# Mutating a minibinder against a carboxymuconolactone decarboxylase family protein

The target is a carboxymuconolactone decarboxylase family protein from the TACK group, possibly a single domain of it.

Target sequence: MGMVDMNQFKGCKEPIEALEVANKISPQLKDAVSSLYSTIWRDGALPLKFKHLIALALSICYGVEENQAHKIMTRALEAGATKEEIVETILVTMWFSGIPALVASRSLLERLKS

Starting binder: ELLTPEELEYIGVHEHGMPPEFAREPAEAFQALRELGILSEEALRALQEAYRDVPGFINWEEEYAAR

The predicted pose of the binder on its target:
Amino acid sequence: MGMVDMNQFKGCKEPIEALEVANKISPQLKDAVSSLYSTIWRDGALPLKFKHLIALALSICYGVEENQAHKIMTRALEAGATKEEIVETILVTMWFSGIPALVASRSLLERLKS
Amino acid sequence: ELLTPEELEYIGVHEHGMPPEFAREPAEAFQALRELGILSEEALRALQEAYRDVPGFINWEEEYAAR
């Protein structure tokens, strides 16, 4: 209801945006999402950058909105991912989704050219 | 040698049956990838050959027909 609802939350794949949306829905959802976020989005057996690279591959493969994929790439870069690591992540995604994954990645590639 | 964007468009239309307006999208994406300068020529060639020769890799009909 209003401007934020559970469907809007389900569409948020970028982790920080998901926290922000959950906060607007209810205290219970905020608390649960915050706990889940803290469990996942940290250095662990995988350094944080690789968790974001996995998220990038999944976002391209599932065809999330372009702005979500760009935000996820930004998180990977902020966590120390290199341009080379981003490109290899896209290559792995192409193995699963084929040429549509490369096409969906064009704006990401253009942004990497700086 | 690497295929040009025009050759990639030709492949999309002629070998894969893509509408001409859709065949430009893979060609432009390959060009963006090439222009980054990150992948070797050998790696770029392997991707272009897969676009031409590997049926499951093309996958355009399911994705573009939904547009």
């Amino acid at each position: 209801m209003g401007m934020v609802d559970m469907n809007q939350f389900k569409g948020c794949k970028e982790p920080i945006e998901a926290l922000e949306v959950a906060n607007k829905i209810s205290p219970q959802l905020k608390d649960a999402v915050s706990s889940l976020y803290s469990t996942i989005w940290r250095d662990g057996a995988l350094p944080l950058k690789f968790k974001h690279l996995i998220a990038l591959a999944l976002s391209i493969c599932y065809g999330v909105e372009e702005n979500q994929a760009h935000k996820i790439m930004t998180r990977a870069l902020e966590a120390g991912a290199t341009k080379e690591e981003i490109v290899e992540t896209i290559l792995v995604t192409m193995w699963f989704s084929g040429i549509p994954a490369l096409v969906a990645s064009r704006s990401l590639l253009e942004r990497l050219k700086s | 040698e690497l295929l040009t964007p025009e050759e990639l468009e030709y492949i999309g239309v002629h070998e894969h049956g893509m509408p001409p307006e859709f065949a430009r999208e893979p060609a432009e994406a390959f060009q963006a990838l090439r222009e980054l300068g990150i992948l070797s020529e050998e790696a770029l060639r392997a991707l272009q050959e897969a676009y031409r020769d590997v049926p499951g890799f093309i996958n355009w009909e399911e994705e573009y027909a939904a547009r």

All structures and binding outcomes here are computed predictions, not measurements.

## 1. Positions 9, 46 and 51

How does a binder with E to A at position 9, A to T at 46 and Y to F at 51 fare against the starting sequence?

Prediction: It fares far worse. Positions 9 and 46 make no lasting target contact, and F51 still meets target I99. However, binder P26 and F30 lose I99, suggesting a shift in packing. The start remains the parent sequence.

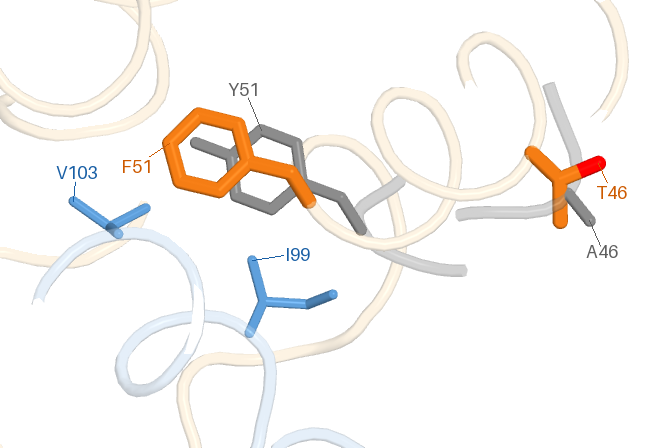
Y to F at 51 and A to T at 46 with target I99 and V103; old side chains are gray, new ones orange and target residues blue. In every panel, a dashed line is a polar contact in that particular model; only those that persist from model to model count as bonds in the text.

## 2. Positions 38 and 57

With I to W at position 38 and F to W at 57, is modelled binding more or less avid?

Prediction: Much less avid, with no reliable docking. In the parent sequence, these loop residues lie against the target: I38 at K83, E84 and V87, and F57 at M94, G98 and I99. Tryptophan may be too bulky for either site.

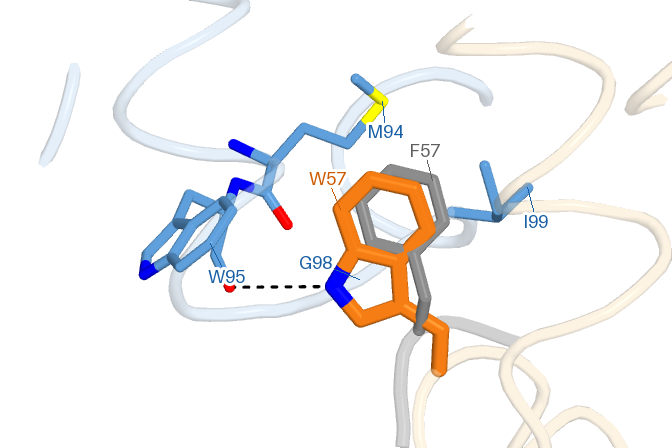
F to W at 57 with target M94, W95, G98 and I99.

## 3. Positions 22 and 32

Is a variant with F to Y at position 22 and A to L at 32 expected to bind worse?

Prediction: No, better. On the binder's second helix, A32 reaches only target L109, whereas L32 also meets R106, E110 and K113. Leucine plausibly covers the nonpolar stems of these charged residues. Y22 only grazes target P100. Both mutations enter the parent sequence.

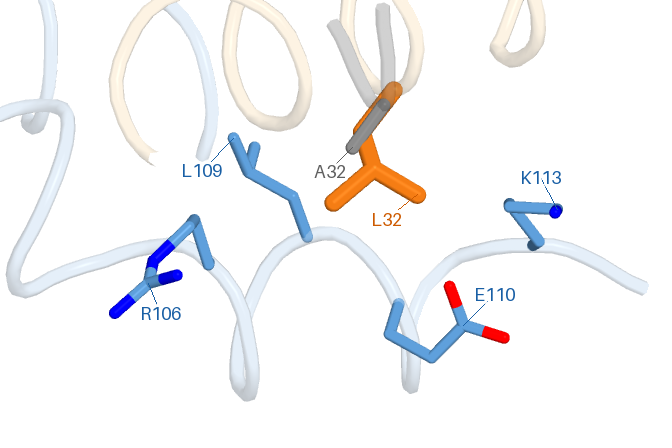
A to L at 32 with target R106, L109, E110 and K113.

## 4. Positions 29, 30 and 59

What do A to L at position 29, F to V at 30 and N to L at 59 do to predicted binding?

Prediction: It becomes far weaker, and the placement is uncertain. A29 sits against target L102 and R106, where leucine may crowd. Valine may underfill the space F30 occupies beside target I99 and L102. N59 has only a marginal contact to lose.

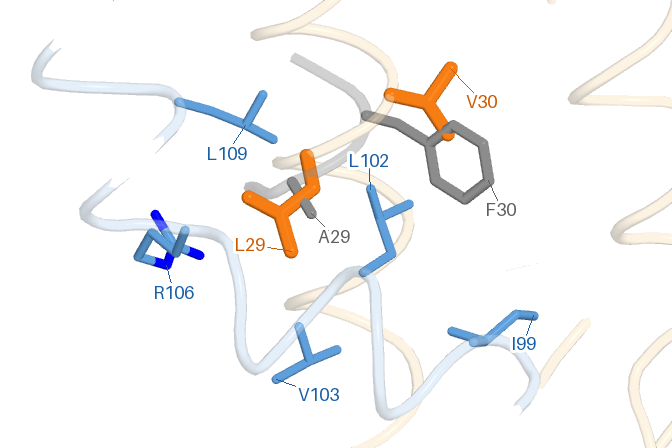
A to L at 29 and F to V at 30 with target I99, L102, V103, R106 and L109.

## 5. Position 22

Does Y to K at position 22 make a stronger binder in the model?

Prediction: No, a roughly equivalent one. The faint touch on target P100 disappears, as does binder E63's contact there. The ring seems dispensable, which points to L32 as the source of the earlier gain. Y22 stays.

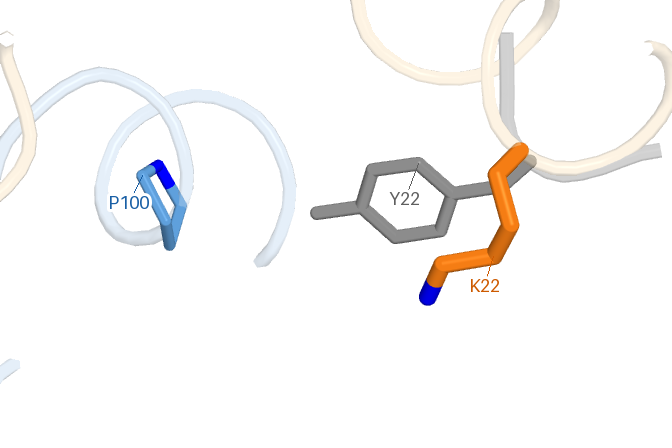
Y to K at 22 with target P100.

## 6. Position 63

Which way does computed binding move with E to D at position 63?

Prediction: Upward. Both acids, on the fourth helix, rest against target P100, and binder N59 now joins them there. The shorter side chain may let this region settle closer while keeping its charge. D63 is carried forward.

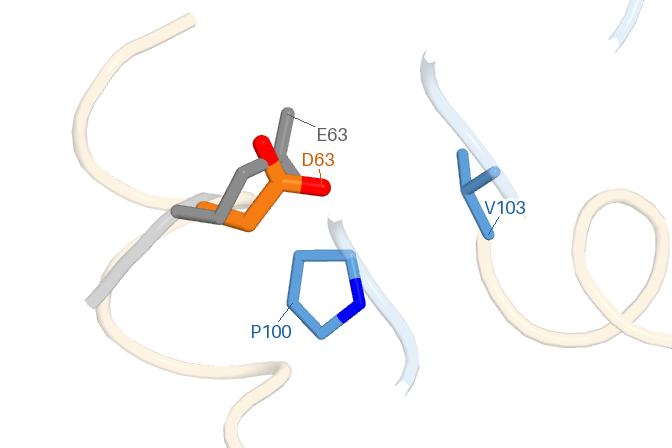
E to D at 63 with target P100 and V103.

## 7. Position 57

How does F to P at position 57 fare against the parent sequence?

Prediction: It fares far worse. F57 lies against target M94 and W95 and forms a main-chain hydrogen bond with I99. P57 keeps none of this, and binder F30 and N59 lose contacts too. Proline lacks an amide hydrogen and restricts the backbone, so it probably disrupts the loop's pairing with the target.

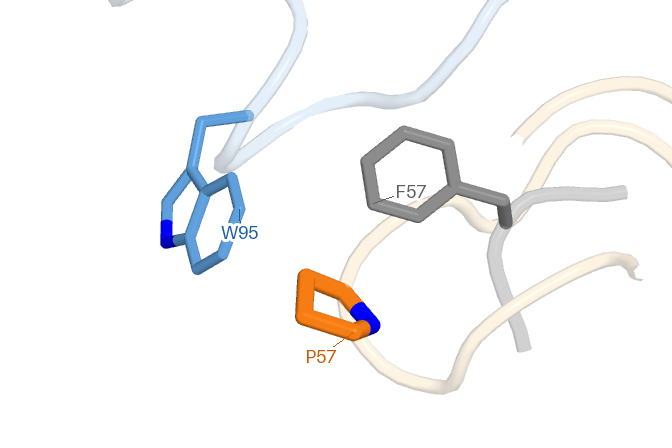
F to P at 57 with target W95, the old binder laid onto the new pose.

## 8. Positions 29, 39 and 57

With A to G at position 29, L to Q at 39 and F to L at 57, is predicted binding more or less avid?

Prediction: More avid. L57 trades target M94 and W95 for G98 but preserves the main-chain bond to I99. Q39 keeps leucine's contacts with target V87 and L91, while G29 only skims L102, R106 and L109. Less bulk may allow closer seating, though no single mutation can take the credit. All three enter the parent sequence.

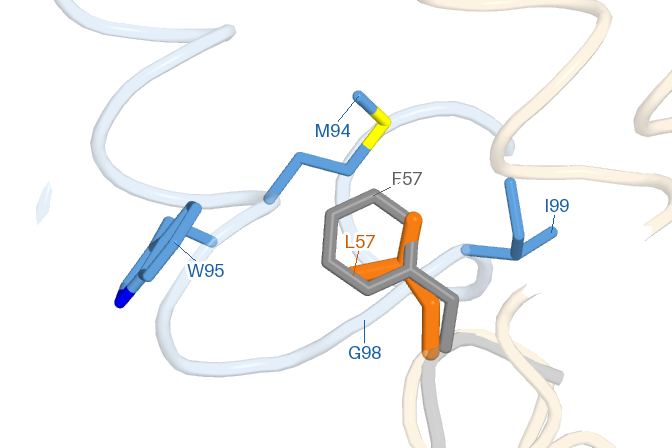
F to L at 57 with target M94, W95, G98 and I99.

## 9. Positions 28 and 39

Are E to F at position 28 and Q to M at 39 expected to worsen binding?

Prediction: Yes, greatly. F28 touches target R106 but cannot form glutamate's salt bridge, a plausible cost. M39 retains target V87 and L91, while binder L47 slips from L91 to M94.

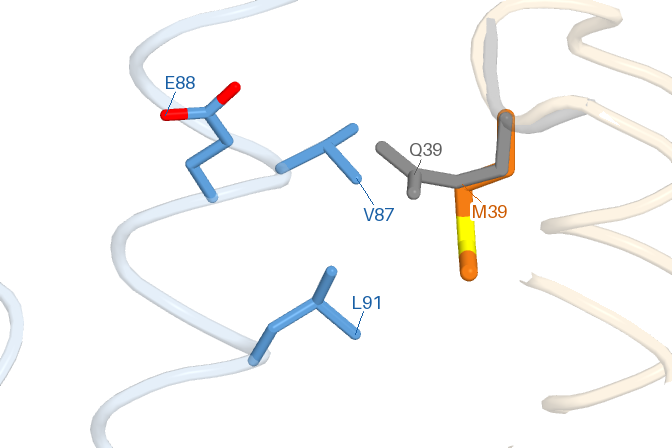
Q to M at 39 with target V87, E88 and L91.

## 10. Positions 29, 47 and 51

What follows for modelled binding from G to K at position 29, L to F at 47 and Y to F at 51?

Prediction: It becomes far weaker, with no dependable binding mode. Lysine would put bulk and positive charge near target R106. The third-helix residues L47 and Y51 normally meet target L91 and I99, and altering them may also matter.

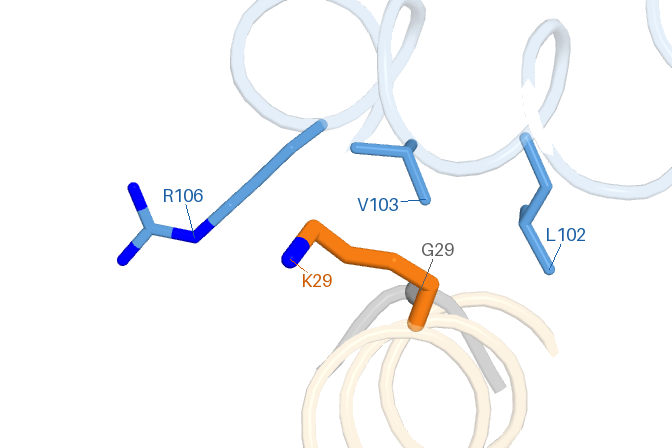
G to K at 29 with target L102, V103 and R106.

## 11. Positions 25, 33 and 51

Do E to Q at position 25, L to H at 33 and Y to R at 51 give a stronger predicted binder?

Prediction: No, a far weaker one, which cannot be placed reliably. Glutamine lacks the charge for E25's salt bridge with target R106. Histidine and arginine bring polarity to nonpolar sites, since L33 faces target L102 and L109, and Y51 faces I99.

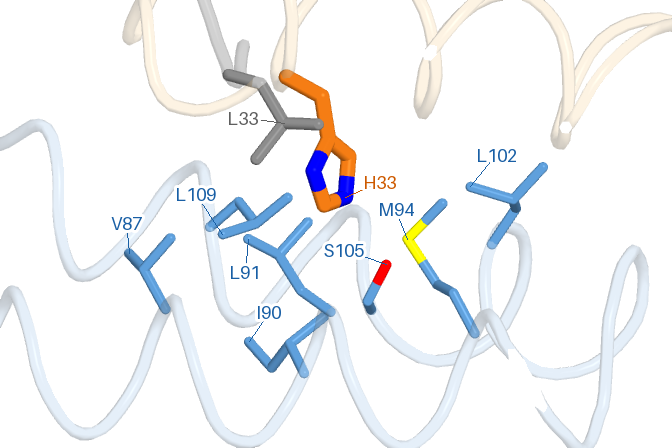
L to H at 33 with target V87, L91, L102 and L109, among others.

## 12. Positions 32, 57 and 63

Which way does predicted binding move with L to I at position 32, L to F at 57 and D to F at 63?

Prediction: Sharply downward, leaving the pose in doubt. F57 works in earlier parent sequences, so suspicion falls on the others. Isoleucine branches nearer the helix backbone than leucine, and F63 sets a large ring where a small acid meets target P100.

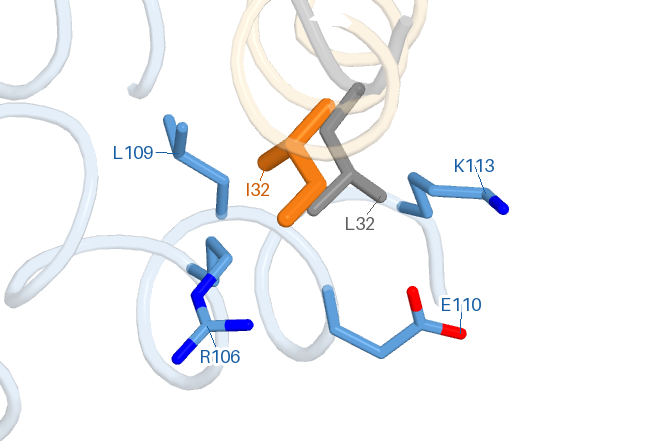
L to I at 32 with target R106, L109, E110 and K113, laid onto the parent's pose.

## 13. Positions 32, 39 and 47

How does a variant with L to M at position 32, Q to Y at 39 and L to Y at 47 fare?

Prediction: Far worse. M32 keeps target R106 and L109 but loses E110 and K113. Y39 adds target E88 and Y47 adds M94, yet these extra contacts evidently do not compensate.

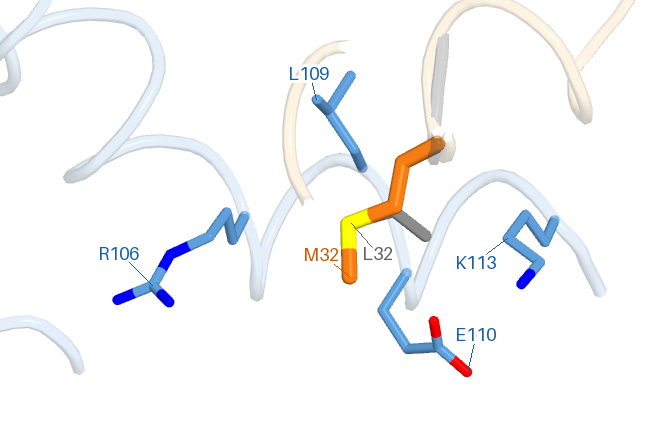
L to M at 32 with target R106, L109, E110 and K113.

## 14. Positions 36 and 58

With L to R at position 36 and I to E at 58, is computed binding more or less avid?

Prediction: Much less avid, with no convincing complex. L36 nestles against target L109, L112 and K113, where arginine would meet nonpolar surface and a like charge. I58 only brushes target I99, though a charge here might unsettle the loop.

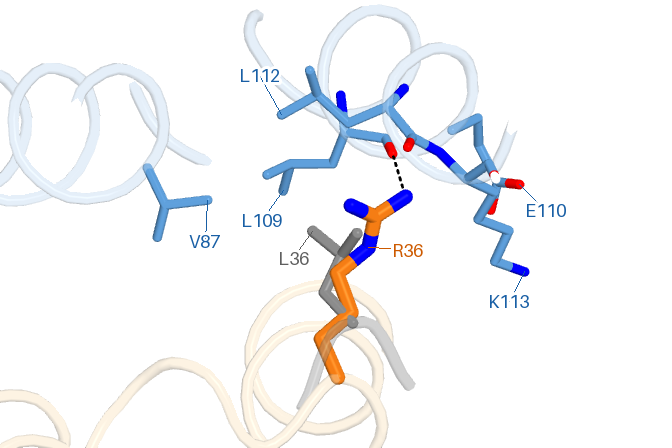
L to R at 36 with target L109, L112 and K113, among others.

## 15. Positions 32, 54 and 63

Is a variant with L to I at position 32, V to Y at 54 and D to F at 63 expected to bind worse?

Prediction: Yes, far worse, and its docking is unresolved. Loop residue V54 has no persistent target contact to lose. I32 and F63 recur from variant 12, strengthening the case against that pair.

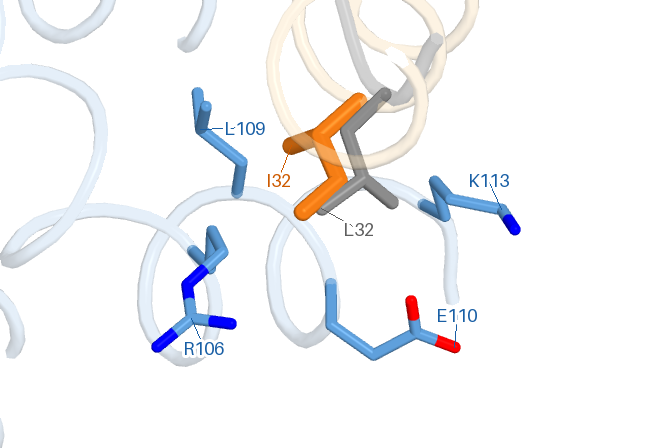
L to I at 32 with target R106, L109, E110 and K113, laid onto the parent's pose.

## 16. Positions 26 and 51

What do P to Y at position 26 and Y to F at 51 do to modelled binding?

Prediction: It becomes far weaker, without a trustworthy pose. Compact P26 fits against target I99 and V103, where tyrosine may clash. F51, beside target I99, again appears in a losing variant, but never alone.

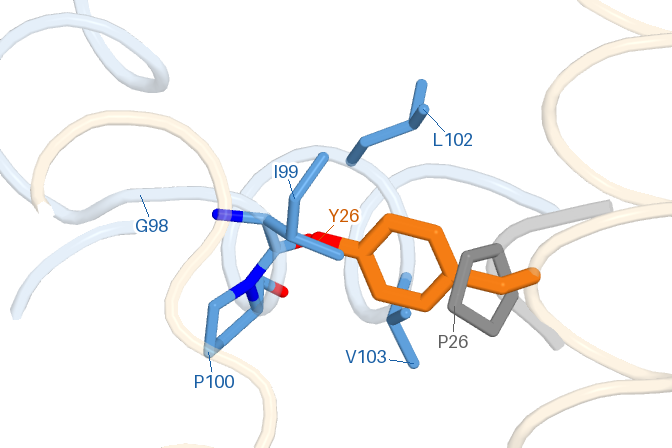
P to Y at 26 with target I99, P100 and V103, among others, laid onto the parent's pose.

## 17. Positions 32 and 35

Do L to S at position 32 and E to D at 35 make a stronger binder in the model?

Prediction: No, a far weaker one. S32 touches target L109 and hydrogen-bonds to E110, but gives up R106 and K113. D35 retains the salt bridge to target K113 yet lies near negative E110. Lost coverage and repulsion probably outweigh the new bond.

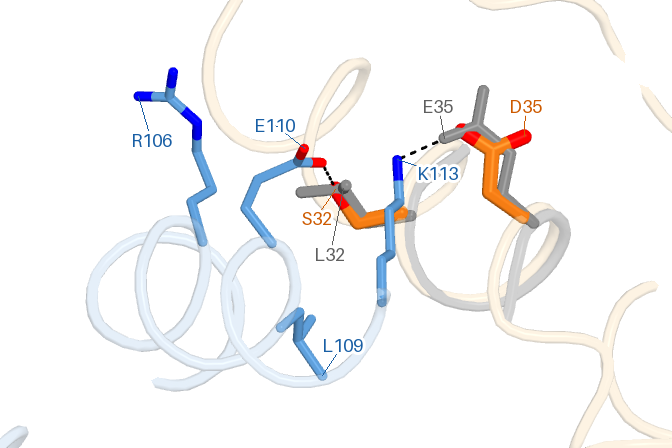
L to S at 32 and E to D at 35 with target R106, L109, E110 and K113.

## 18. Positions 32 and 39

Which way does predicted binding move with L to A at position 32 and Q to L at 39?

Prediction: Downward. L39 meets target V87 and L91 just as glutamine does. A32, however, retreats to target L109 alone, and binder E25 loses its salt bridge with R106. This mirrors variant 3 and again suggests that leucine's reach matters.

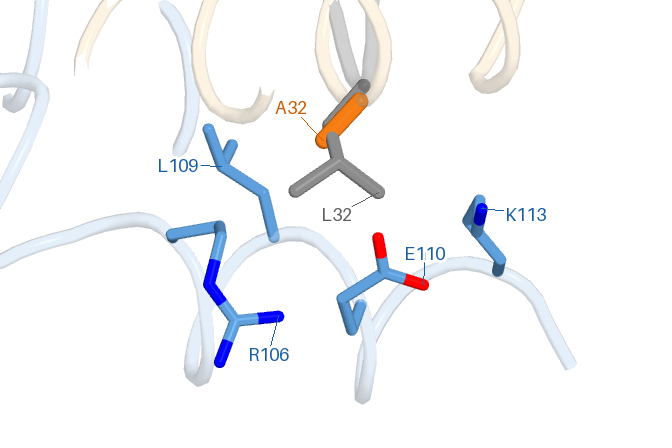
L to A at 32 with target R106, L109, E110 and K113.

## 19. Positions 32 and 63

How does L to I at position 32 with D to F at 63 fare against the parent sequence?

Prediction: It fares far worse, with no credible docking. This pair is therefore enough to account for variants 12 and 15. Whether the trouble lies at the target's L109 patch, at P100 or at both remains open.

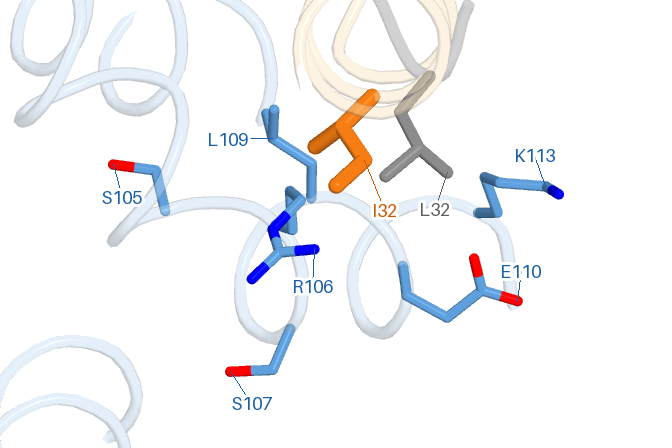
L to I at 32 with target R106, L109, E110 and K113, among others, laid onto the parent's pose.

## What does this target want?

The best design is variant 8, carrying Y22, G29, L32, Q39, L57 and D63. Its interface is confidently modelled, and its predicted binding is far better than the start's.

Final binder: ELLTPEELEYIGVHEHGMPPEYAREPAEGFQLLRELGIQSEEALRALQEAYRDVPGLINWEEDYAAR

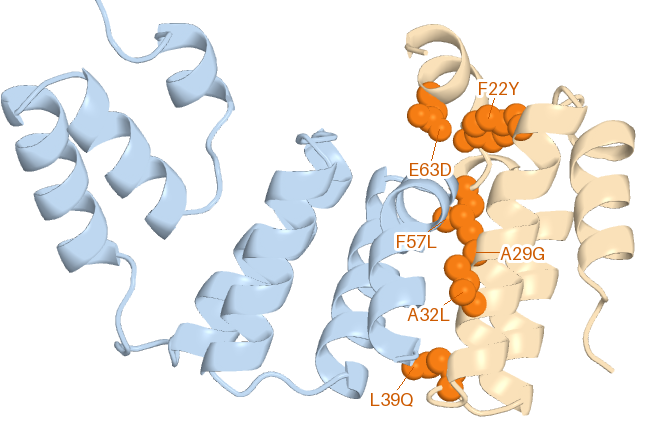
The final complex, with the target pale blue, the binder pale orange and side chains that differ from the start as orange spheres.

The predictions favor a nonpolar face on the binder's second helix. P26, F30, L33 and L36 cover the target from I99 to L112, and leucine at 32 spans R106 to K113. Glutamates border that face, with E25 and E28 pairing with target R106, and E35 with K113. Binder I38, Q39 and L47 cover the region around target V87 and L91, while Y51 meets I99.

They also favor a small residue at 29, a residue at 57 that preserves the main-chain bond to target I99, and aspartate over glutamate at 63, beside N59 at target P100.

The clearest things to avoid are proline at 57 and the pairing of I32 with F63. More tentatively, because these mutations come in groups, the predictions disfavor added bulk at 26, 29, 38 and 47, polar replacements at 33 and 36, shrinking L32, replacing Y51, and removing the acids that face target R106.